# Side-chain recognition of a bacterial RelE/StbE toxin by an antibody Fv

The target is a bacterial type II toxin-antitoxin system mRNA interferase toxin of the RelE/StbE family.

Target sequence: MLKLSYTSQFKRDYKRYEHNKTVVDALQEALNKLITEIPLPAKYKDHQLKGNLNNCRECHLTPDVLLLYRIQDEVLILVRIGTHSNLFN

Starting Fv, with heavy (HC) and light (LC) chains each numbered sequentially: VH: EVKLEESGGGLVQPGGSMKLSCVASGIEFKKYQMSWVRQSPEKGLEWVAEIENKKKNYATHYAASVKGRFTISRDDSKSSVYLQMNNLRPEDTGIYYCTTIGGKKFAGEYWGQGTSLTVSS VL: DIVLTQSPASLAVSLGQRATISCRASESLSKYEYQDKNWFQQRPGQPPKLLIYAAIFRASGVPARFSGSGSGTDFSLNIHPMEEDDTAMYFCQQSSRKSSTFGGGTKLEIK

Predicted starting complex, target first:
Amino acid sequence: MLKLSYTSQFKRDYKRYEHNKTVVDALQEALNKLITEIPLPAKYKDHQLKGNLNNCRECHLTPDVLLLYRIQDEVLILVRIGTHSNLFN
Amino acid sequence: EVKLEESGGGLVQPGGSMKLSCVASGIEFKKYQMSWVRQSPEKGLEWVAEIENKKKNYATHYAASVKGRFTISRDDSKSSVYLQMNNLRPEDTGIYYCTTIGGKKFAGEYWGQGTSLTVSS
Amino acid sequence: DIVLTQSPASLAVSLGQRATISCRASESLSKYEYQDKNWFQQRPGQPPKLLIYAAIFRASGVPARFSGSGSGTDFSLNIHPMEEDDTAMYFCQQSSRKSSTFGGGTKLEIK
């Protein structure tokens, strides 16, 4: 089972969503799968990012809220959470 | 619905023995690490023992306060975990919970209702 | 073993006010700041119930007035606004790969 960590930026991002029941529930399901290294269900559209973020993966907690994460040295690291425009613009 | 049901507690004299049982339903029991946690007014919540699943060869671990006296075991065919307690002491008095803590922690941290053990001197 | 020092041992808070409970670990868990820190609620006659996992995440079904914060050796539980149903014992917990330990508990009640 992977160790869980998160960045300072993720903590700041998450404040926007901590009261959103749909995001909270989806995050818990996703984290349980990810820390046990079970593939995410297809609805999360989990995939590797390209370019300078190619060490990261992205999944959809909701249609518009993304989780950016990476796995390094047996650690699941939560990098960012937010909408596509918030994360990439 | 997930349910963990402990049984086997009661009153016992110091130096005596007791076996606790816990039956699980509503989960895929064989995939879970199982634990016993006890609670007393004096010490609060205290982890007692754990047993891993078959993938980790049913490895067991014990709190220092019970090592050598307590034995955790499981029977996956009965969805059950057990705690054999020998040479009981008054400080072993408390409510004993069967729980899945330390395993699939975020997916299903489940606790039973607890079974009471009193070691009266 | 990692010792968790929880404070206060008892706290009385008026309805609608903020309750804050603190927990301190005796040592850091790792340089990656692993988030193996949880909060449990225990109402009289009931087993503990998970409120907050990994220091900051609210468990499914837990009301939004509960929140967690902190990192490293210090983490806290916040309840705002305080409601009658929040009268209970609260425990912090850490879970390392070797063992699990709990704080001593905080009795929270309405002032």
């Amino acid at each position: 089972m992977l160790k869980l960590s998160y960045t300072s930026q993720f903590k700041r991002d998450y404040k926007r969503y901590e009261h959103n029941k749909t995001v909270v529930d989806a995050l818990q399901e996703a984290l349980n799968k990810l820390i046990t290294e079970i593939p995410l269900p297809a609805k999360y559209k989990d995939h590797q990012l390209k370019g300078n973020l190619n060490n990261c993966r992205e999944c959809h907690l909701t249609p518009d809220v993304l989780l950016l994460y990476r796995i390094q040295d047996e650690v699941l690291i939560l990098v960012r959470i937010g909408t596509h425009s918030n994360l990439f613009n | 619905e997930v349910k963990l049901e402990e049984s086997g507690g009661g009153l016992v004299q110091p130096g005596g023995s007791m076996k606790l049982s816990c039956v699980a339903s509503g989960i895929e029991f064989k995939k879970y690490q199982m634990s016993w946690v006890r609670q007393s007014p004096e010490k609060g919540l205290e982890w007692v023992a754990e047993i891993e699943n078959k993938k980790k060869n049913y490895a067991t671990h014990y709190a220092a306060s019970v090592k050598g006296r307590f034995t955790i075991s499981r029977d996956d065919s009965k969805s059950s975990v057990y705690l054999q307690m020998n040479n009981l002491r008054p400080e072993d008095t408390g409510i004993y919970y069967c729980t899945t803590i330390g395993g699939k922690k975020f997916a299903g941290e489940y606790w039973g209702q607890g079974t009471s053990l009193t070691v009266s001197s | 073993d990692i010792v968790l020092t929880q404070s206060p041992a008892s706290l009385a808070v008026s309805l609608g006010q903020r309750a804050t409970i603190s927990c301190r670990a005796s040592e850091s868990l790792s340089k990656y700041e692993y988030q193996d820190k949880n909060w449990f609620q225990q109402r009289p006659g009931q087993p503990p119930k998970l409120l907050i996992y990994a220091a900051i995440f609210r468990a499914s079904g837990v009301p939004a007035r509960f929140s967690g914060s902190g990192s490293g050796t210090d983490f806290s539980l916040n309840i705002h606004p305080m409601e009658e149903d929040d009268t209970a014992m609260y425990f912090c917990q850490q879970s390392s790969r070797k063992s699990s330990t709990f704080g001593g508990g905080t009795k929270l009640e309405i002032k």

All structures and effects on binding described here are a prediction model's estimates, and none has been measured.

Mutant 1. Given LC Tyr34→Trp and LC Gln35→Val, the model expects diminished binding relative to the starting design. The tryptophan keeps the tyrosine's contact with target Lys3 but loses Val75. Gln35 pairs backbone to backbone with target Leu4, a strand residue, and hydrogen-bonds to Tyr6, whereas valine only packs against the two. LC Ser60 also loses its hydrogen bonds to target Asp25 and Gln28, so the cost may lie in trading polar anchors for packing.

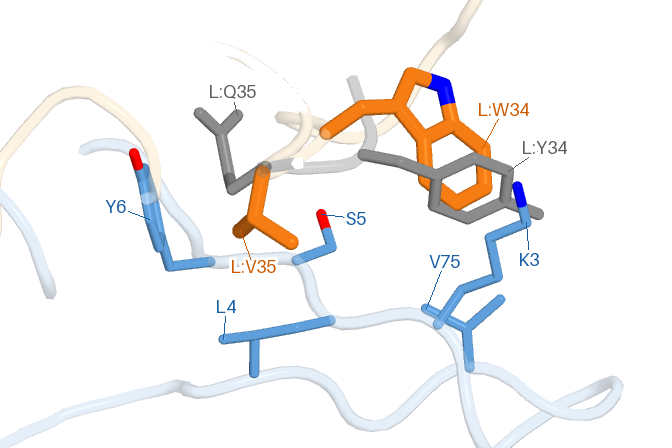
LC Gln35→Val and Tyr34→Trp beside target Lys3, Leu4, Tyr6 and Val75, with old side chains gray, new ones orange and target residues blue. Each close-up shows one of several predicted models, with close polar atoms joined by dashes; some don't hold up in repeat predictions, and the text doesn't count them.

Mutant 2. For binding to the target, HC Gln33→Trp with LC Arg58→Leu is predicted to be strongly detrimental. The tryptophan, at a position previously without steady contact, only grazes target Met1. The leucine gives up the arginine's hydrogen bond to the target Glu18 backbone for faint contacts with Tyr14, Val24 and Gln28. The HC Phe106 backbone also loses its bond to target Asn32. Neither substitution can be blamed individually.

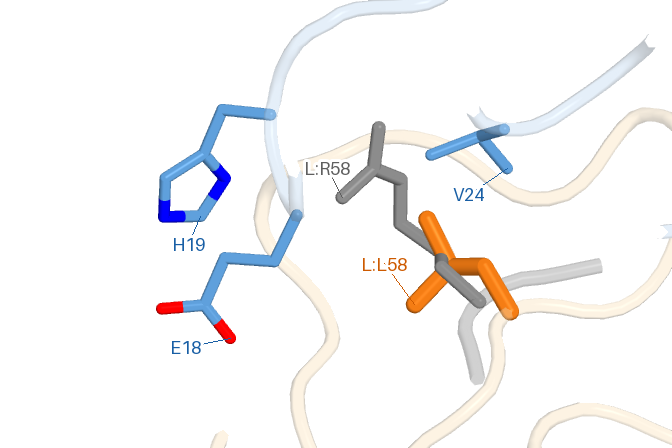
LC Arg58→Leu near target Glu18, His19 and Val24.

Mutant 3. For the variant carrying LC Tyr34→Leu, Tyr53→Phe, Ala59→Asn and Arg97→Asn, predicted affinity falls relative to the running best, still the starting design. Leu34 leaves target Lys3 and Val75 and merely brushes Tyr6 and Lys11. Framework position 53, without its hydroxyl, no longer rests on target Gln28, while positions 59 and 97 remain marginal. New packing by LC Tyr32 and Gln35 on the target strands apparently cannot offset these losses and that of the bond from LC Ser60 to target Asp25.

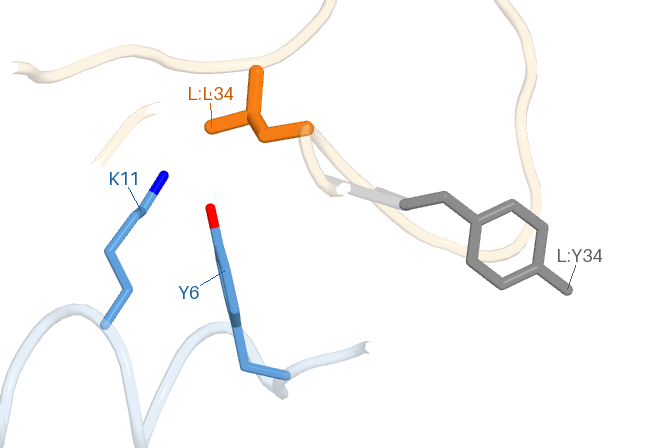
LC Tyr34→Leu near target Tyr6 and Lys11, with the old binder superposed on the new pose.

Mutant 4. LC Lys31→Glu with LC Tyr34→Asn leaves the Fv a stronger binder in the prediction, and both are carried forward in the new running best. Position 31 has no steady target contact in either form. Asn34 gives up packing on target Lys3 and Val75 and lightly touches Tyr6, while LC Tyr32 gains target Ser5 and HC Lys105 gains target Met1. A small polar residue may let the loop settle better, but the contacts do not clearly explain the gain.

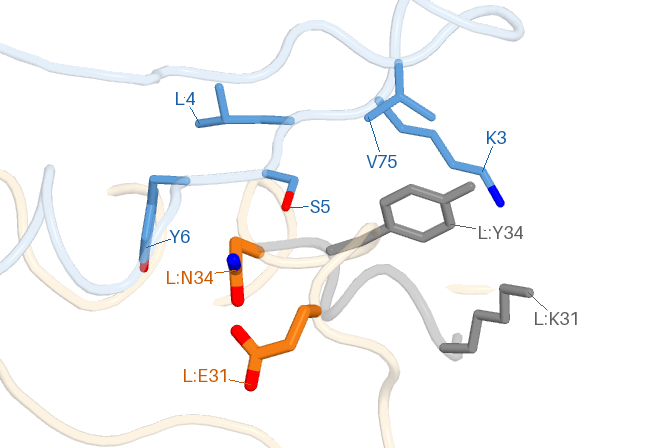
LC Tyr34→Asn and Lys31→Glu, shown with target Lys3, Ser5, Tyr6 and Val75.

Mutant 5. Given HC Lys56→Arg and HC Phe106→Tyr, the model expects greatly diminished binding. Arg56 forms a new salt bridge with target Glu74. However, Phe106 in CDR-H3 lies against target Leu4, Leu31 and Ile35, and the tyrosine loses both leucines, packing on Asn32 and Ile35. Neighboring HC Lys105 and Ala107 lose their packing too. A hydroxyl is plausibly unwelcome on this aliphatic patch, where it would shed water without finding a partner.

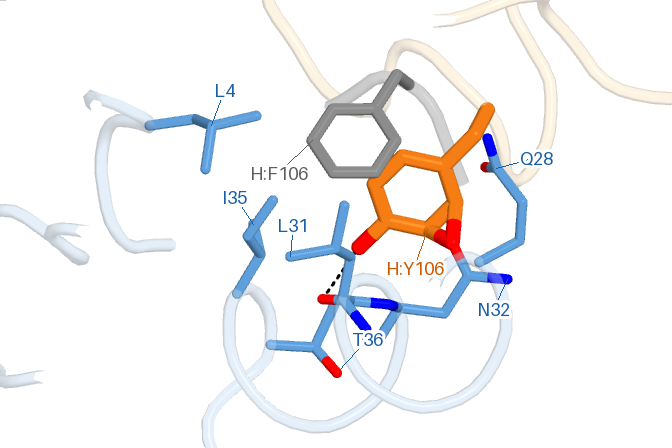
HC Phe106→Tyr among target Leu4, Leu31, Asn32 and Ile35.

Mutant 6. For binding to the target, LC Arg58→His with LC Ser60→His is computed to be detrimental. His58 packs on target Glu18 and bonds to Tyr14 through its own backbone, replacing the arginine's bond to the Glu18 backbone. His60 keeps the hydrogen bond to target Asp25 but loses those the serine makes to Gln28. The compact serine probably fits better between these two polar helix residues.

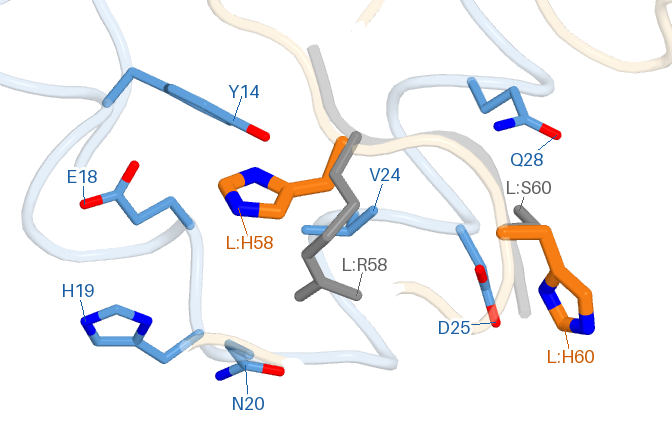
LC Arg58→His and Ser60→His near target Tyr14, Glu18, Asp25 and Gln28.

Mutant 7. For the HC Lys105→Ile, LC Phe57→Tyr variant, predicted affinity falls far below the running best. The model cannot place this Fv reliably, so only the old contacts are informative. Lys105 rests on target Met1, while Phe57 in CDR-L2 occupies a hydrophobic pocket formed by target Tyr6, Phe10, Tyr14, Leu27 and Leu78. Burying a hydroxyl there is a likely cost, though it is not tested alone.

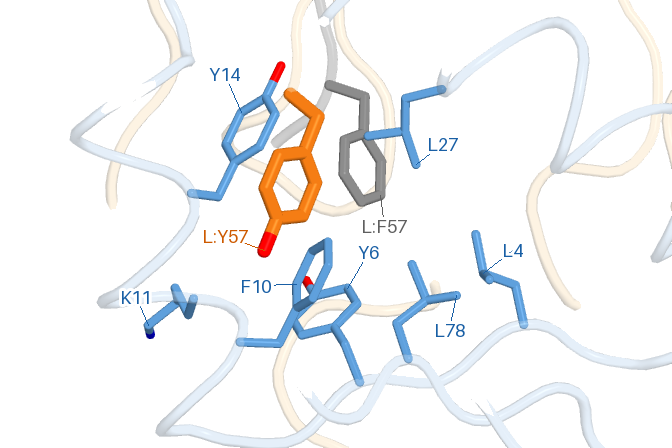
LC Phe57→Tyr among target Tyr6, Phe10, Tyr14, Leu27 and Leu78.

Mutant 8. Combining HC Ala107→Val, HC Gly108→Thr, LC Tyr32→Phe and LC Tyr53→Leu leaves the Fv a weaker predicted binder. Phe32 preserves packing on target Ser5 and Val75, so that contact seems to need only the ring. Leu53 loses target Gln28 and Leu31, and the branched residues at HC 107 and 108 both have less contact with target Asn32 than their smaller predecessors. LC Ser60 again loses its bond to target Asp25. The damage thus appears concentrated along one target helix.

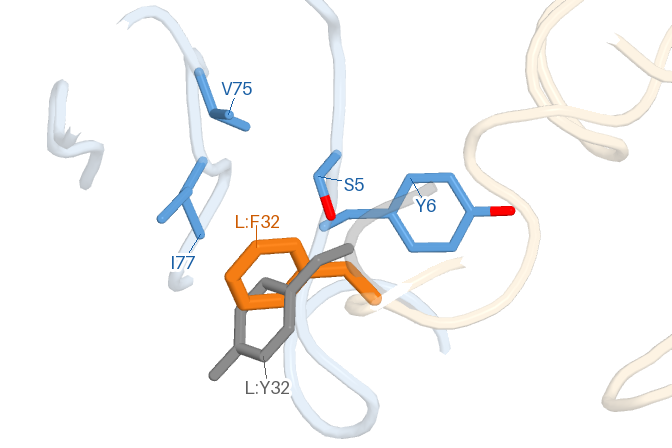
LC Tyr32→Phe near target Ser5 and Val75, with the old binder superposed on the new pose.

Mutant 9. Given HC Gly108→Arg and LC Tyr32→Asp, the model expects sharply diminished binding. Arg108 finds no steady partner, where glycine lightly touches target Asn32. Asp32 loses target Val75 and scarcely reaches Ser5, and a salt bridge from HC Lys55 to target Glu37 disappears. A short carboxylate is presumably a poor replacement for a ring lying across the strands, although removing the glycine may also strain CDR-H3.

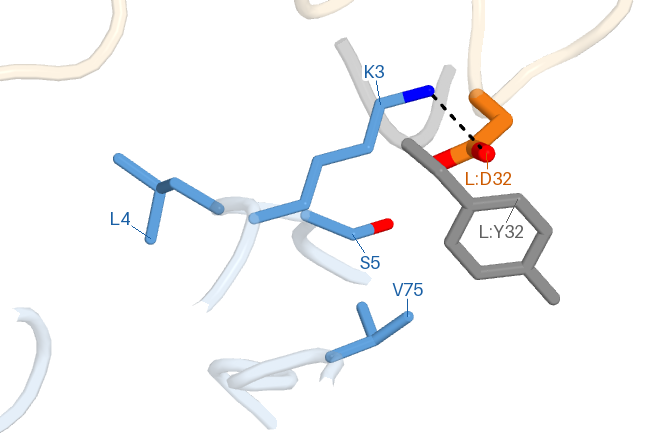
LC Tyr32→Asp near target Lys3, Ser5 and Val75.

Mutant 10. For binding to the target, HC Lys104→His together with LC Tyr32→Phe, Tyr53→Phe and Ser60→His is predicted to be detrimental. His104 turns a faint contact into packing on target Met1, Asn32 and Ile35, with a hydrogen bond to Asn32, and Phe32 keeps the tyrosine's contacts. But the pose shifts: Phe53 leaves target Gln28 and Leu31, His60 loses the serine's hydrogen bonds, and LC Phe57 loses target Leu27. The local gain seems outweighed by poorer seating elsewhere.

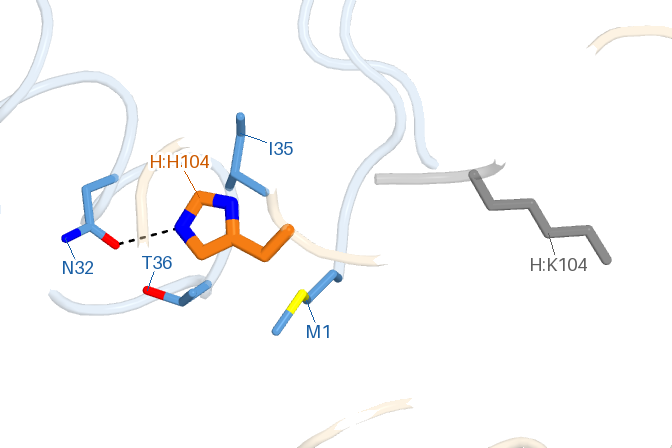
HC Lys104→His near target Met1, Asn32 and Ile35, with the old binder superposed on the new pose.

Mutant 11. For the LC Phe57→Ile, Ser60→Arg variant, predicted affinity drops steeply relative to the running best. No dependable arrangement of the complex emerges. Isoleucine is hydrophobic but lacks the flat ring that fills the pocket around target Phe10 and Tyr14. Arginine could in principle pair with target Asp25, yet may be too long for the serine's place. Either change could be responsible.

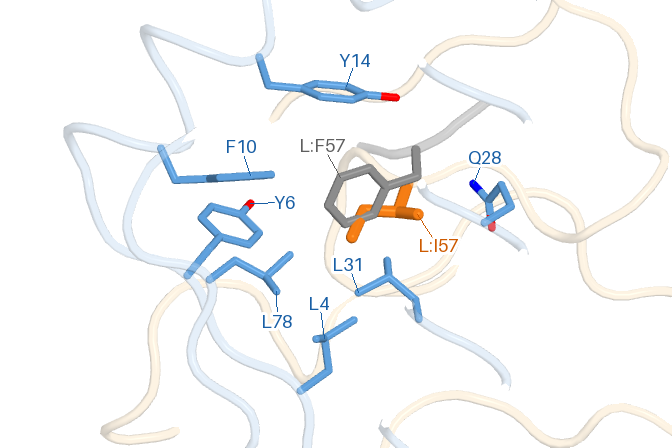
LC Phe57→Ile among target Tyr6, Phe10, Tyr14, Leu31 and Leu78.

Mutant 12. HC Lys56→Leu with LC Gln35→Glu, Ala54→Trp and Phe57→Leu leaves the Fv a much weaker binder in the model, and its position on the target is uncertain. Lys56 only grazes target Met1, but the other three are well engaged: Gln35 packs on target Leu4, the Ala54 backbone bonds to Tyr6, and Phe57 fills the pocket. Added charge, added bulk and a lost ring in one small region could each disturb the fit.

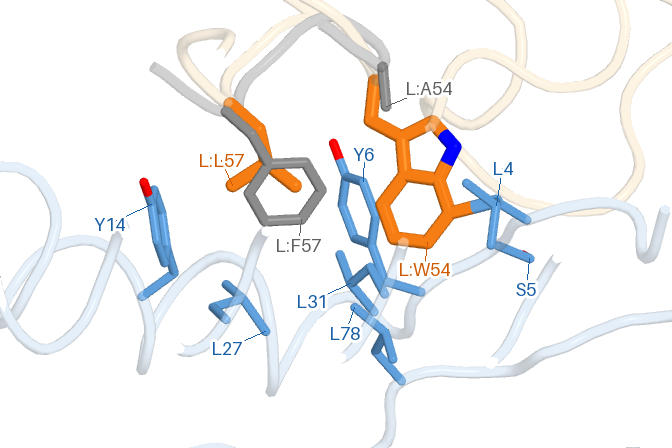
LC Phe57→Leu and Ala54→Trp near target Leu4, Tyr6, Tyr14 and Leu27.

Mutant 13. Given HC Lys31→Ser, HC Lys104→Thr, LC Asp36→Tyr and LC Arg58→Leu, the model expects improved binding, and all four enter the running best. Thr104 and Tyr36 both pack on target Met1, which the lysine only brushes and the aspartate does not steadily contact. Uncharged carbon surfaces should suit a methionine, which may explain the gain. Ser31 drops a faint contact with target Ile38. Leu58 exchanges the bond to the target Glu18 backbone for one from its own backbone to Tyr14. HC Phe106 loses target Leu4, and HC Ala107 loses Asn32. Since Leu58 also appears in mutant 2, that decline probably reflects HC Trp33 or the different background.

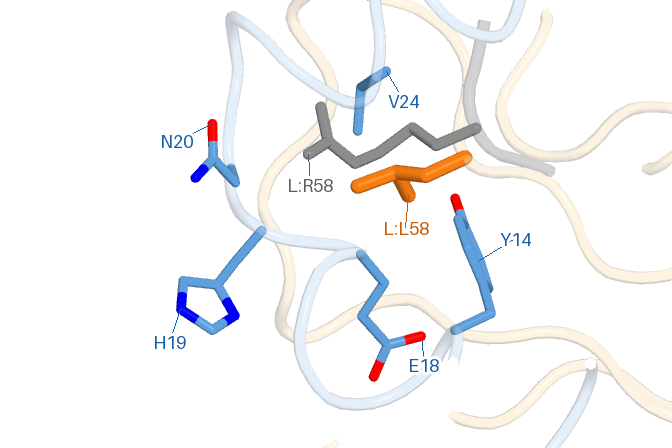
LC Arg58→Leu near target Tyr14, Glu18 and His19.

Mutant 14. For binding to the target, HC Gly102→Leu with LC Gln35→Asn is computed to be highly detrimental. Leu102 adds only a glancing contact with target Asn32. Gln35 packs on target Leu4 and hydrogen-bonds to its backbone, whereas asparagine, one methylene shorter, does neither and rests on Tyr6. LC Leu58 also loses its bond to target Tyr14. Reaching the strand may require glutamine's length, though the lost glycine could matter as well.

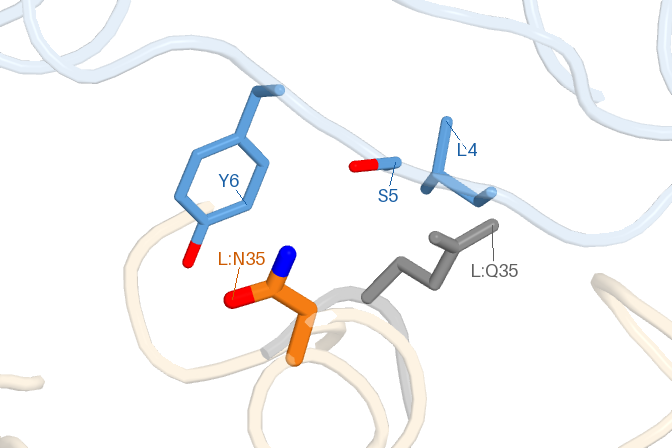
LC Gln35→Asn beside target Leu4, Ser5 and Tyr6, with the old binder superposed on the new pose.

Mutant 15. For the variant with HC Phe106→Lys and LC Asn34→Leu, Ile56→Phe and Ser60→Met, predicted affinity falls far below the running best. The model settles on no trustworthy pose. Leucine and methionine cannot reproduce the side-chain hydrogen bonding available to Asn34 at target Tyr6 and Ser60 at Asp25. Lysine brings charge to the patch at target Leu31 and Ile35, and phenylalanine adds bulk where Ile56 meets target Tyr6 and Lys11. These likely costs cannot be separated.

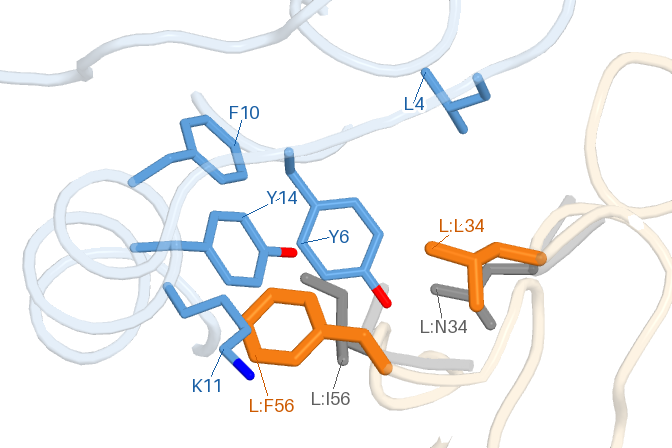
LC Ile56→Phe and Asn34→Leu near target Tyr6, Phe10, Lys11 and Tyr14.

Mutant 16. HC Ala107→Ile with LC Ile56→Phe leaves the Fv a far weaker predicted binder. Packing at position 107 moves from target Gln28 to Asn32, a helical turn away. Phe56 keeps target Lys11 but exchanges Tyr6 for Tyr14, and LC Tyr53 gains target Leu31. Contacts are mostly redistributed, so they do not account for the size of the decline.

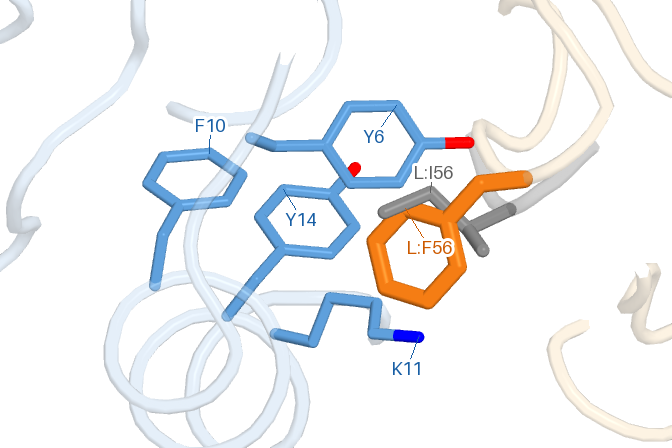
LC Ile56→Phe near target Tyr6, Lys11 and Tyr14.

Mutant 17. Given HC Glu109→Gln and LC Ile56→Phe, the model expects diminished binding. Position 109 has no steady contact either way. Phe56 here keeps target Tyr6 and Lys11 and adds Tyr14, and CDR-L1 gains hydrogen bonds to the backbone of target Leu2 and Leu4. However, LC Leu58 loses its bond to target Tyr14 and LC Ala64 leaves His19, so the ring may unseat its neighbors. The milder decline suggests that HC Ile107 adds a cost in mutant 16.

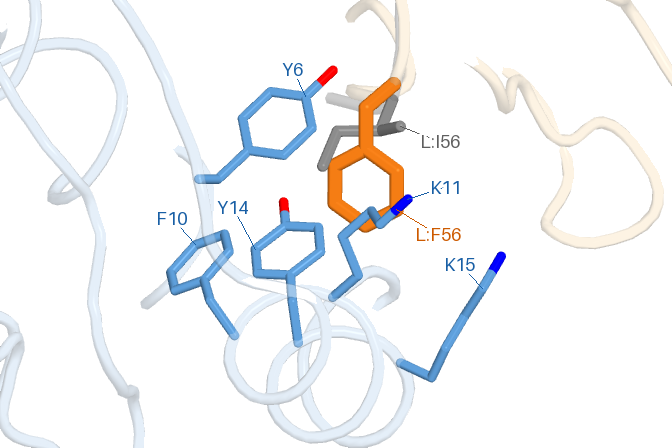
LC Ile56→Phe with target Tyr6, Lys11, Tyr14 and Lys15.

Mutant 18. For binding to the target, HC Phe106→Arg with LC Ala55→Pro, Ile56→Leu and Phe57→Leu is predicted to be severely detrimental. The complex cannot be modelled with confidence. Both phenylalanine anchors are removed, one from the target pocket and one from target Leu31, Asn32 and Ile35. Proline may also distort CDR-L2, where Ala55 skims target Tyr6 and Ile56 packs on it.

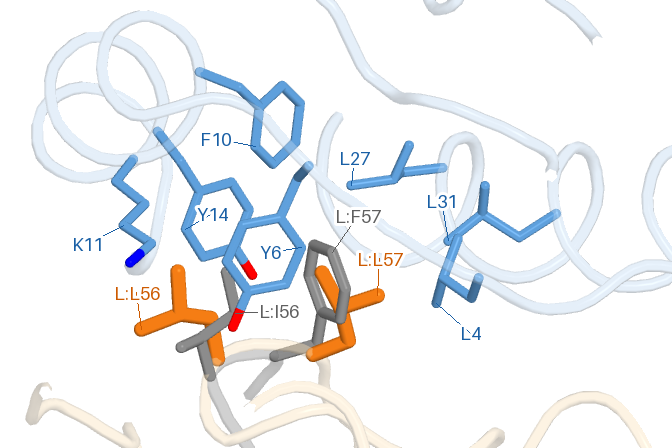
LC Phe57→Leu and Ile56→Leu among target Tyr6, Phe10, Lys11, Tyr14 and Leu27.

The best design overall is mutant 13, which has a confidently modelled interface and is predicted to bind better than the start. It carries HC Lys31→Ser and Lys104→Thr, and LC Lys31→Glu, Tyr34→Asn, Asp36→Tyr and Arg58→Leu.

Final sequence: VH: EVKLEESGGGLVQPGGSMKLSCVASGIEFKSYQMSWVRQSPEKGLEWVAEIENKKKNYATHYAASVKGRFTISRDDSKSSVYLQMNNLRPEDTGIYYCTTIGGTKFAGEYWGQGTSLTVSS VL: DIVLTQSPASLAVSLGQRATISCRASESLSEYENQYKNWFQQRPGQPPKLLIYAAIFLASGVPARFSGSGSGTDFSLNIHPMEEDDTAMYFCQQSSRKSSTFGGGTKLEIK

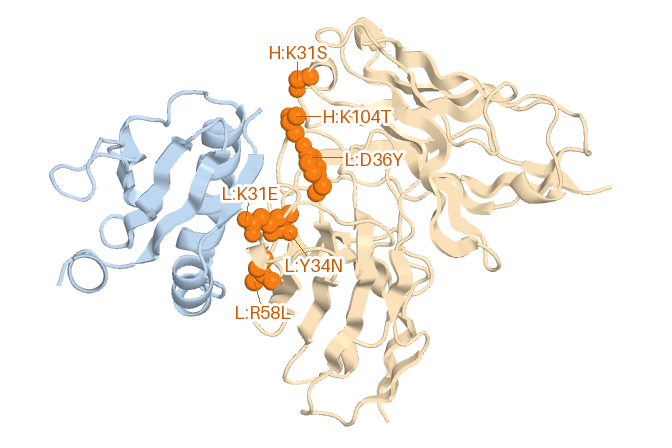
The final complex, with the target pale blue, the binder pale orange and side chains that differ from the start as orange spheres.

Although no substitution is tested alone, the predictions favor a binder built on two phenylalanines. LC Phe57 fills the pocket of target Tyr6, Phe10, Tyr14, Leu27, Leu31 and Leu78, and HC Phe106 covers target Leu31, Asn32 and Ile35. Every mutant replacing either is predicted to bind far worse.

Along the target strands, the predictions favor an aromatic ring at LC 32 over Ser5 and Val75, glutamine at LC 35 for the Leu4 backbone, and a small polar asparagine at LC 34 for Tyr6. Target Met1 appears to suit uncharged packing partners, here HC Thr104 and LC Tyr36. On the helix bearing target Asp25 and Gln28, the preferred partners are LC Ser60, LC Tyr53 and a small HC Ala107.

The predictions disfavor hydroxyls, charges or aliphatic replacements at the two anchors, extra bulk at LC 56, LC 60 and HC 107, and replacement of the CDR-H3 glycines. An added salt bridge or extra packing does not appear to compensate when the established contacts are disturbed.